# Designing a nanobody against a Flavobacteriaceae carboxypeptidase-like regulatory domain-containing protein

Target sequence (possibly a single domain): MKNCKKTTLILLILIFQKSFGQENIITGKVVDNQLTELPMALIKCGSKIIDTTDFSGNFKFKLTPEIKKITIEFIGFDSETITISGNCNVIEVVMLESGIYDFVSLKTAERKRNRRRNKLLPKLYAEAYQKKIFRNEKPCW

Starting nanobody: EVQLVESGGGLVQAGGSLRLSCVASGIIIRNNVMAWYRQPPGNERDWVATISGKKTYYADSVKGRFTVSRDNAKNTLYLQMNSLEPEDTATYYCWDQLREIWGQGTLVTVSS

Predicted structure:
């Protein structure tokens, strides 16, 4: 009887560890540059839509070995490409409305986009954390 | 069969207004992410406006002048265009993000 209780305790610990270690589920939240949720944003792996955000801007999908990168798309916004890492199960994203890049080369447009990202995103992620919109102060991706 | 059909384009004087419609059939557009694009003559399609639920987003060139809205009972997307400028001359298209389908477009010509 005493050994059965100890075996039951060990089994419960292993079940808890397996449940706590369900790193095969990726969750996340997408907001715009005003920190308002972006519902129905597309979560894509290559050209395949694997999920969309709900009315609160949240998404969830089961990670499989084929999924090494995802792209988040929303019409009128710069897409975000995220490389999946083993230590990053909660993906929190601020998306920026697209700038106007008419009459410039592709190289110039990319440089302007990167400059805009570097200028705006650090402050927006910090603000999202301060307002408790995001759980983490910096993206783990 | 899924279709998006734009209408309401035409010739209008600068400073005037037009309302474009995009009637959807074969899908329910309630709460879909939908957008308006425009293609000026000889140019690529440019994003104009997006609607998602109750939220709307606009390209800088049309902010304050254009309003996107949706009538769920009529399954119709609208673009109200005010204070039109000659630079707004284009073929206007609606787009459904999830199904990645276009309408056939409606031409808007804004004269000086």
């Amino acid at each position: 009887m005493k050994n059965c209780k100890k075996t039951t305790l060990i089994l419960l610990i292993l079940i808890f560890q397996k449940s706590f270690g369900q790193e095969n589920i990726i969750t996340g939240k997408v907001v715009d540059n005003q920190l308002t949720e972006l519902p129905m944003a597309l979560i894509k792996c290559g050209s395949k839509i694997i999920d969309t955000t709900d009315f609160s801007g949240n998404f969830k999908f089961k990670l499989t070995p084929e999924i090494k990168k995802i792209t988040i798309e929303f019409i009128g916004f710069d897409s975000e490409t995220i490389t999946i890492s083993g230590n990053c199960n909660v993906i929190e994203v601020v998306m920026l409305e697209s700038g106007i890049y008419d009459f410039v080369s592709l190289k110039t447009a990319e440089r302007k986009r990167n400059r805009r990202r570097n200028k705006l995103l650090p402050k927006l992620y910090a603000e999202a954390y301060q307002k408790k919109i995001f759980r983490n102060e910096k993206p783990c991706w | 069969e899924v279709q998006l059909v734009e209408s309401g384009g035409g010739l209008v004087q600068a400073g005037g207004s037009l309302r474009l419609s995009c009637v959807a059939s074969g899908i329910i557009i309630r709460n879909n992410v939908m957008a308006w694009y425009r293609q000026p003559p000889g140019n690529e399609r440019d994003w104009v406006a997006t609607i998602s639920g109750k939220k709307t987003y606009y390209a800088d060139s049309v902010k304050g002048r254009f309003t996107v809205s949706r009538d769920n009972a009529k399954n119709t997307l609208y673009l109200q265009m005010n204070s039109l400028e000659p630079e707004d001359t284009a073929t206007y298209y609606c787009w459904d993000q999830l199904r990645e389908i276009w309408g056939q477009g409606t031409l808007v010509t804004v004269s000086s």

The site spans strands and loops of the target. Its hydrophobic residues include Leu38, Pro39, Met40, Phe55, Phe74, Ile75 and Phe77, and its charged ones include Asp32, Glu37, Lys44 and Glu97.

Numbering is sequential along each chain, and residues below belong to the nanobody unless assigned to the target. All structures are predicted, and every binding outcome is computed from them rather than measured.

## p.Asn31Phe/p.Val33Thr/p.Lys55Gly

What happens when CDR1 gains a ring and a hydroxyl while CDR2 loses a lysine?

Prediction: Computed binding goes up, and this mutant becomes the current lead. Phe31 lies against target Phe55, as asparagine did. Thr33 keeps target Phe74 but trades contact with target Met40 for a hydrogen bond to the backbone of target Pro39. Gly55 lets go of target Thr36 and Glu37, while neighbouring Lys54 forms a salt bridge with that glutamate. No single substitution can be credited.

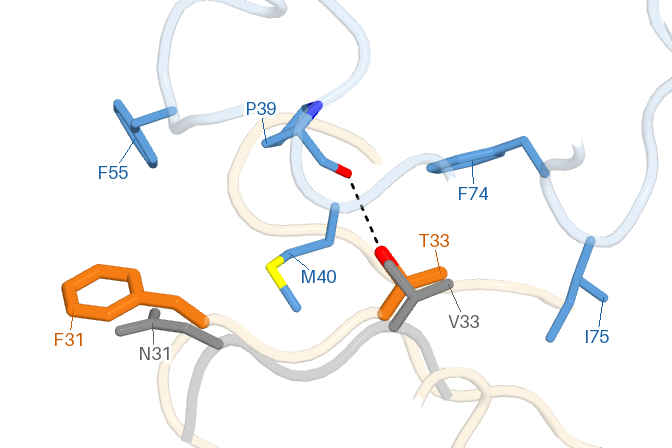
Substitutions p.Asn31Phe/p.Val33Thr near target Pro39, Met40, Phe55 and Phe74, with old side chains gray, new ones orange and target residues blue. Only one of the repeated predictions is pictured each time, with dashes for its possible hydrogen bonds; a bond that most other predictions lack is treated as absent in the text.

## p.Gly55Lys

How does restoring lysine at position 55 affect the current lead?

Prediction: Predicted affinity decreases sharply. Gly55 has no lasting target contact, and with lysine the nanobody cannot be placed reliably. The contacts do not explain this, although the starting design accommodates Lys55, suggesting that context matters.

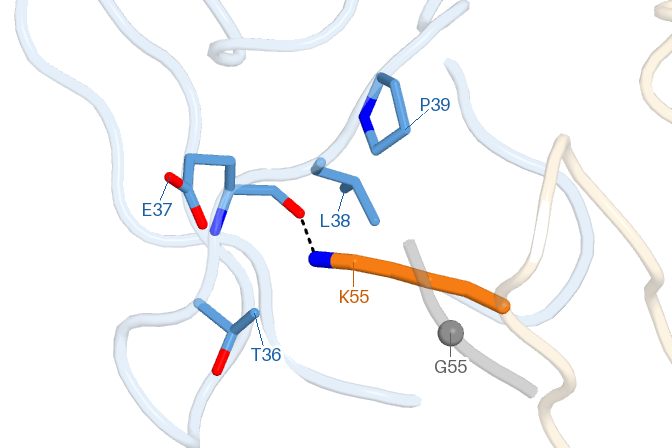
Substitution p.Gly55Lys beside target Thr36, Glu37, Leu38 and Pro39.

## p.Thr33Gly/p.Gly53Ser

What if position 33 loses its side chain and position 53 gains one?

Prediction: The pair is predicted to be very damaging, leaving no dependable binding arrangement. Glycine lacks the side chain that Thr33 presents to target Pro39 and Phe74, a plausible cost. Serine may also contribute, replacing a glycine that only grazes target Pro39 and Phe55.

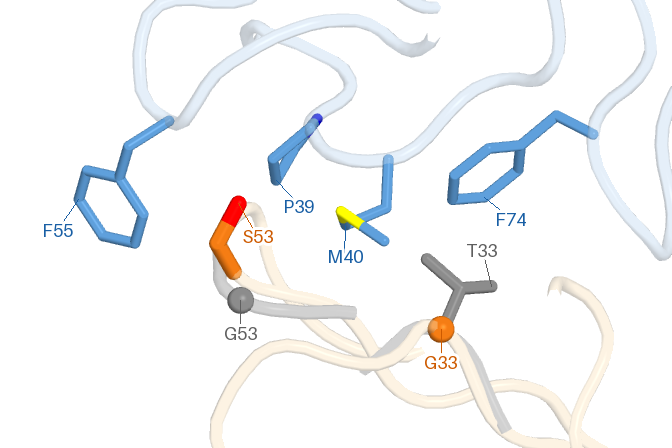
Substitutions p.Thr33Gly/p.Gly53Ser overlaid on the lead, with target Pro39, Met40, Phe55 and Phe74.

## p.Tyr57Phe

What follows from removing the hydroxyl of Tyr57?

Prediction: This mutant is predicted to bind far more weakly, and its placement is uncertain. Tyr57 hydrogen-bonds to target Asp32 and nestles against target Leu38, Phe74 and Phe77. Phenylalanine retains the ring, so the missing hydrogen bond is the likely cause.

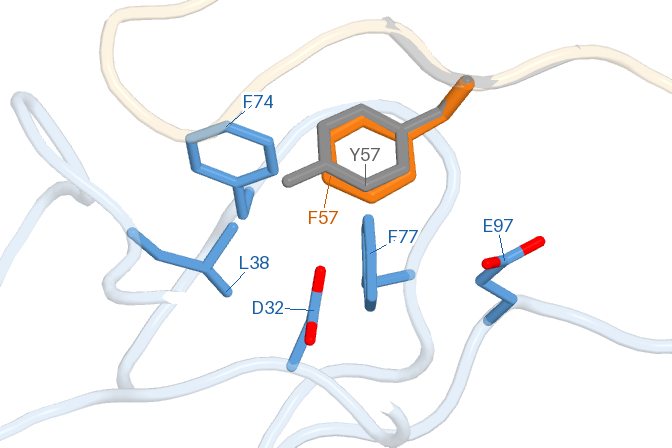
Substitution p.Tyr57Phe overlaid on the lead, with target Asp32, Leu38, Phe74 and Phe77.

## p.Lys54Glu/p.Gln97Gly/p.Leu98Ile

How does a CDR2 charge reversal combine with two CDR3 substitutions?

Prediction: Computed binding goes down steeply, and no convincing complex emerges. Glu54 would put a like charge near target Glu37, the partner of Lys54. Gly97 removes a glutamine that hydrogen-bonds to the target backbone at Met40 and Ile75, and Ile98 reshapes a side chain touching target Met40. Any of these could be responsible.

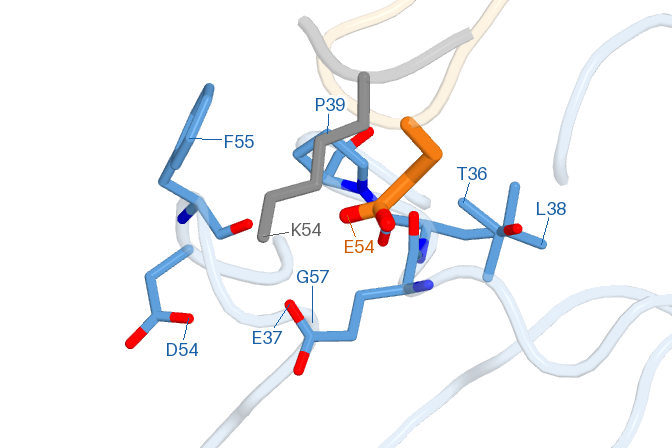
Substitution p.Lys54Glu overlaid on the lead, with target Glu37, Pro39 and Phe55.

## p.Phe31Trp/p.Gln97Ile/p.Leu98Ile

What do a larger CDR1 ring and two CDR3 isoleucines bring?

Prediction: They are expected to reduce affinity greatly, and the new contacts are uncertain. Isoleucine could suit target Leu42 and Ile75, but its side chain cannot reproduce the hydrogen bonds of Gln97. The other substitutions may disturb packing against target Phe55 and Met40.

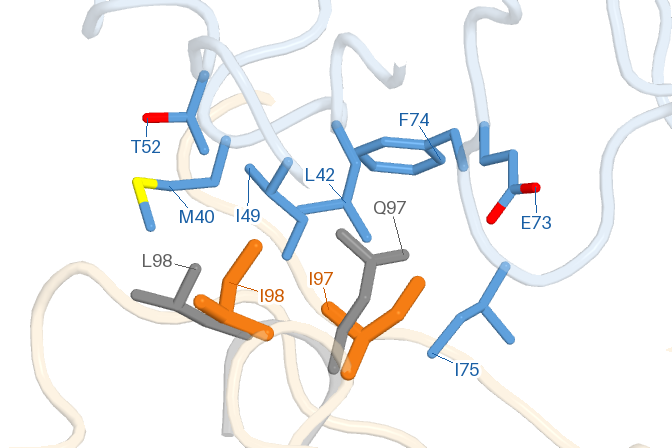
Substitutions p.Gln97Ile/p.Leu98Ile overlaid on the lead, with target Met40, Leu42 and Ile75.

## p.Gly53Ser/p.Tyr57Gln/p.Glu100Asp

How does the nanobody fare with these three polar replacements?

Prediction: It is predicted to bind much more weakly, with no settled orientation. Gln57 lacks the ring that meets target Leu38, Phe74 and Phe77, and the shorter Asp100 may miss the salt bridge to target Lys44. Their effects cannot be separated from that of Ser53.

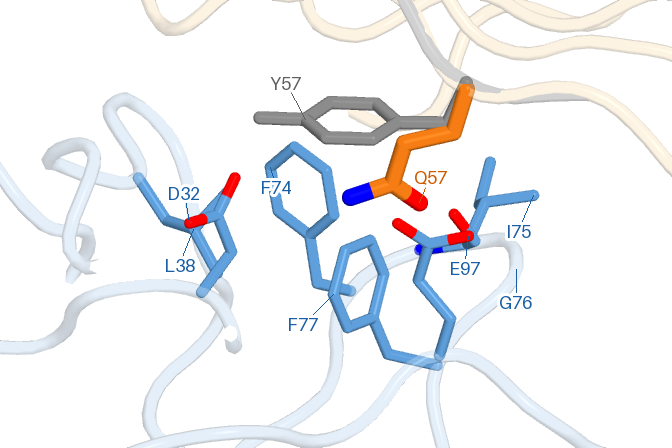
Substitution p.Tyr57Gln overlaid on the lead, with target Asp32, Leu38, Phe74 and Phe77.

## p.Gly53Tyr

What does an aromatic side chain do at position 53?

Prediction: Tyrosine is predicted to be highly damaging. Gly53 only brushes target Pro39 and Phe55, and the mutant yields no trustworthy complex. The bulky ring may fit poorly here or alter the shape of CDR2.

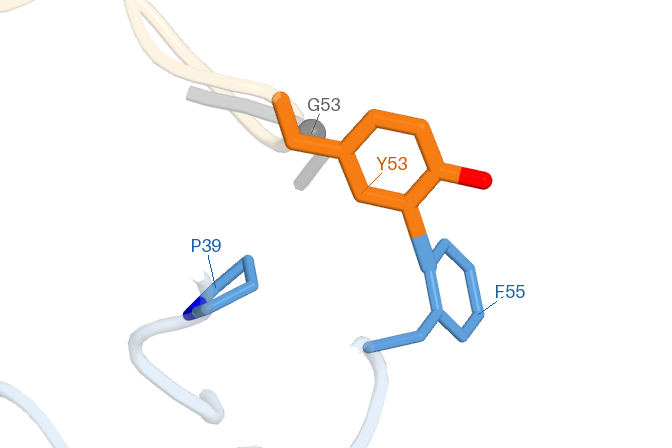
Substitution p.Gly53Tyr beside target Pro39 and Phe55.

## p.Thr33Val

What if position 33 returns to valine?

Prediction: Predicted affinity increases substantially, making this mutant the current lead. Val33 gives up the hydrogen bond to target Pro39 and sits against target Met40 and Phe74, while Leu98 loses contact with that methionine. Valine and threonine are similar in size, so this hydrophobic patch probably prefers a methyl to a hydroxyl, which is costly to take out of water.

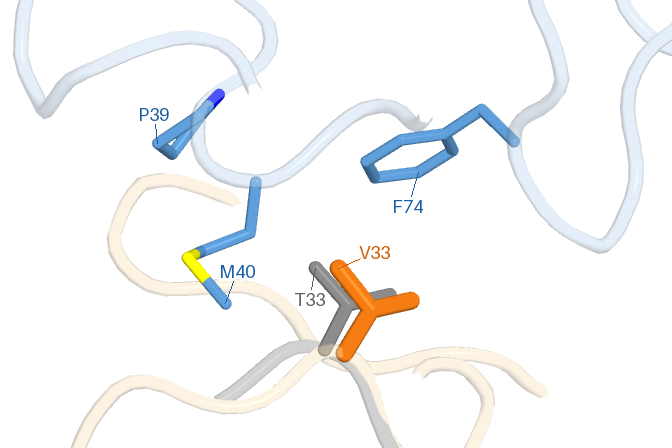
Substitution p.Thr33Val among target Pro39, Met40 and Phe74.

## p.Thr50Asp

How is a negative charge received at position 50?

Prediction: Aspartate is expected to reduce affinity severely, leaving the binding mode unresolved. Thr50 hydrogen-bonds to the backbone of target Ile75. A carboxylate cannot donate a hydrogen bond as a hydroxyl does, and burying its charge beside hydrophobic residues is probably unfavorable.

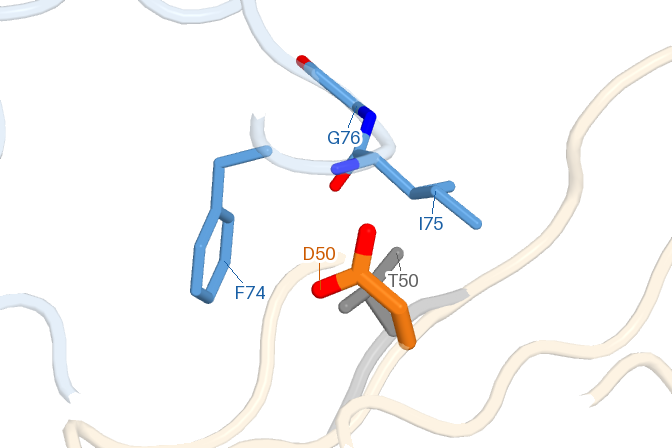
Substitution p.Thr50Asp overlaid on the lead, with target Phe74, Ile75 and Gly76.

## p.Asn32Leu/p.Ser52Thr/p.Gly53Leu

What comes of adding hydrophobic bulk to CDR1 and CDR2?

Prediction: Computed binding goes down markedly. Asn32 grazes target Met40, whereas Leu32 finds no stable partner. Thr52 touches target Phe74 as serine did, and Leu53 rests on target Phe55, which glycine scarcely reached. These contacts do not account for so large a loss.

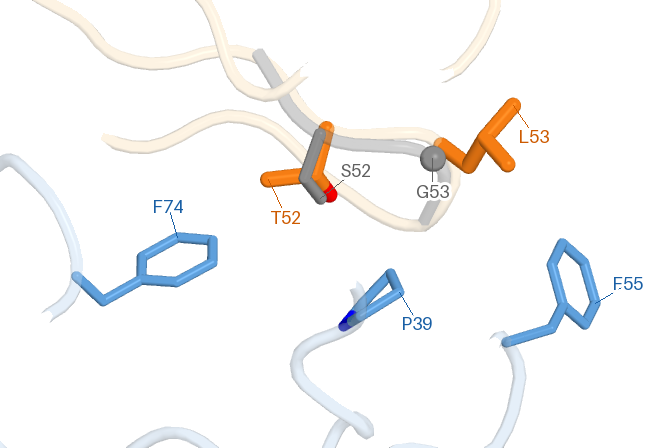
Substitutions p.Ser52Thr/p.Gly53Leu near target Pro39, Phe55 and Phe74.

## p.Ser52Gly/p.Tyr57Ala/p.Trp95Tyr

What happens when three interface side chains shrink?

Prediction: The combination is predicted to be strongly damaging, with no reliable fit to the target. In the current lead, Ser52 and Tyr57 both meet target Phe74, and Trp95 meets target Ile75. Trimming them probably sacrifices packing, along with the tyrosine's hydrogen bond to target Asp32.

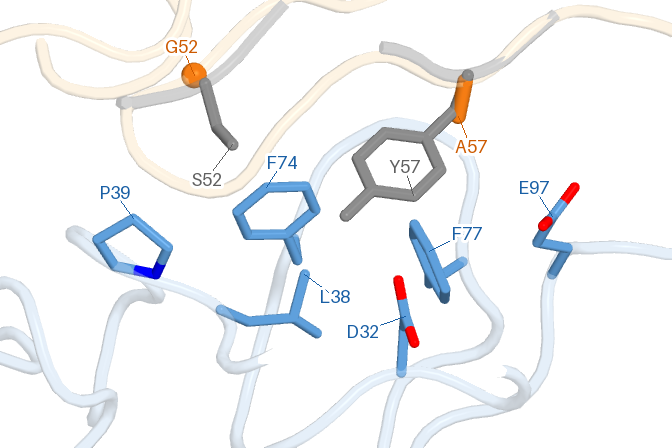
Substitutions p.Ser52Gly/p.Tyr57Ala overlaid on the lead, with target Asp32, Pro39, Phe74 and Phe77.

## p.Thr50His

How does histidine compare with threonine at position 50?

Prediction: Predicted affinity decreases greatly, and the mutant's position on the target is unclear. Histidine can form hydrogen bonds, but its ring may be too large to approach the backbone of target Ile75 as Thr50 does.

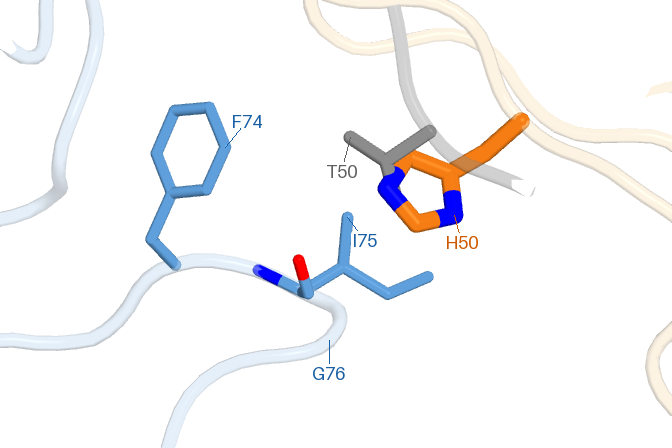
Substitution p.Thr50His beside target Phe74, Ile75 and Gly76.

## p.Lys54Trp/p.Tyr57Glu/p.Gln97Tyr

What if positions 54 and 97 become aromatic and position 57 acidic?

Prediction: This mutant is predicted to bind far more weakly, without a well-defined complex. Trp54 cannot form the salt bridge to target Glu37, Glu57 may repel target Asp32, and Tyr97 is unlikely to match glutamine's bonds to the target backbone. Their individual shares are unknown.

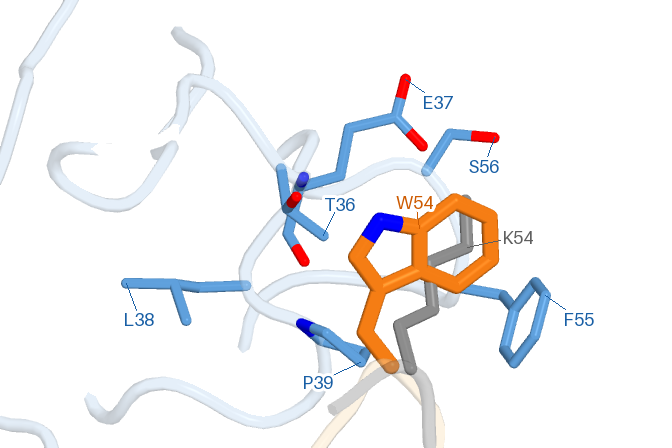
Substitution p.Lys54Trp overlaid on the lead, with target Glu37, Pro39 and Phe55.

## p.Gly53Glu/p.Gly55Lys

What results from replacing two CDR2 glycines with opposite charges?

Prediction: The pair is predicted to be advantageous and is carried into the current lead. Glu53 leans on target Phe55, which glycine only skimmed. Position 55, previously without a regular partner, now forms a salt bridge with target Asp32, hydrogen-bonds to target Gln34 and touches target Thr36. Lys54 adds packing against target Glu37, and Glu100 regains its salt bridge with target Lys44.

Lys55 alone is predicted to be very damaging in the earlier lead, so Val33, Glu53 or both may allow it to settle here.

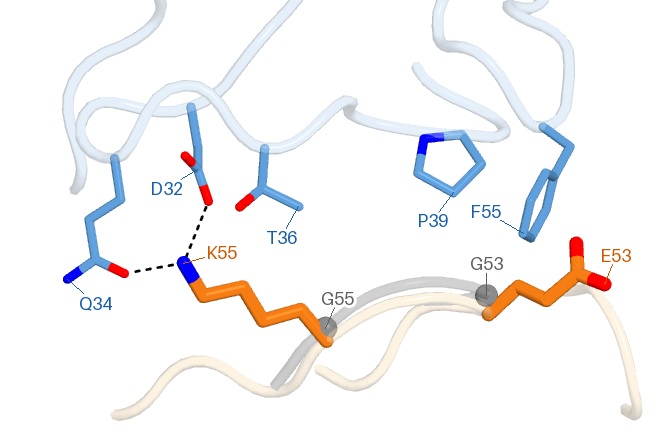
Substitutions p.Gly53Glu/p.Gly55Lys near target Asp32, Gln34, Thr36 and Phe55.

## p.Tyr57Ser

What does a hydroxyl without a ring do at position 57?

Prediction: Computed binding goes down sharply. Ser57 loses target Asp32, Leu38 and Phe74 and hardly reaches target Phe77 and Glu97. Lys55 leaves target Thr36 and gains contacts with target Phe77 and Glu97, apparently without compensating. Alongside p.Tyr57Phe, this suggests that both ring and hydroxyl matter.

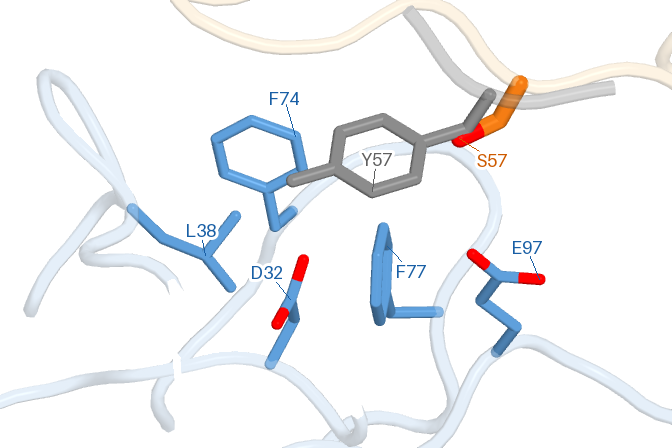
Substitution p.Tyr57Ser among target Asp32, Leu38, Phe74, Phe77 and Glu97.

## The resulting nanobody

The best design overall is the p.Gly53Glu/p.Gly55Lys mutant, predicted to bind much more tightly than the starting nanobody. Because positions 33 and 55 have reverted, its net difference is p.Asn31Phe/p.Gly53Glu.

Final sequence: EVQLVESGGGLVQAGGSLRLSCVASGIIIRFNVMAWYRQPPGNERDWVATISEKKTYYADSVKGRFTVSRDNAKNTLYLQMNSLEPEDTATYYCWDQLREIWGQGTLVTVSS

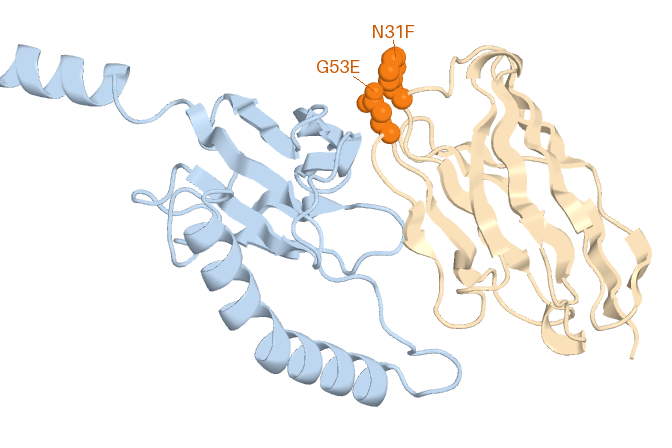
The final complex, with the target pale blue, the nanobody pale orange and the side chains from p.Asn31Phe/p.Gly53Glu as orange spheres.

## What does this target want from a binder?

The predictions favor hydrophobic packing supported by well-placed hydrogen bonds. Single substitutions give the clearest evidence: tyrosine at 57 to reach both target Asp32 and the nearby hydrophobic residues, valine at 33 against target Met40 and Phe74, and a small, neutral threonine at 50 by the backbone of target Ile75.

In the favored model, Ala35, Tyr37, Trp47 and Trp95 surround target Ile75, while Gln97 bonds to the target backbone. Lys54, Lys55 and Glu100 pair with target Glu37, Asp32 and Lys44, respectively. Phe31 and Glu53 each arrive in a favorable combination, so their separate value is uncertain, and Phe31 is not among the final contacts.

The predictions disfavor replacing Tyr57, placing aspartate or histidine at 50 or tyrosine at 53, and every tested combination that alters Ser52, Lys54 or Gln97.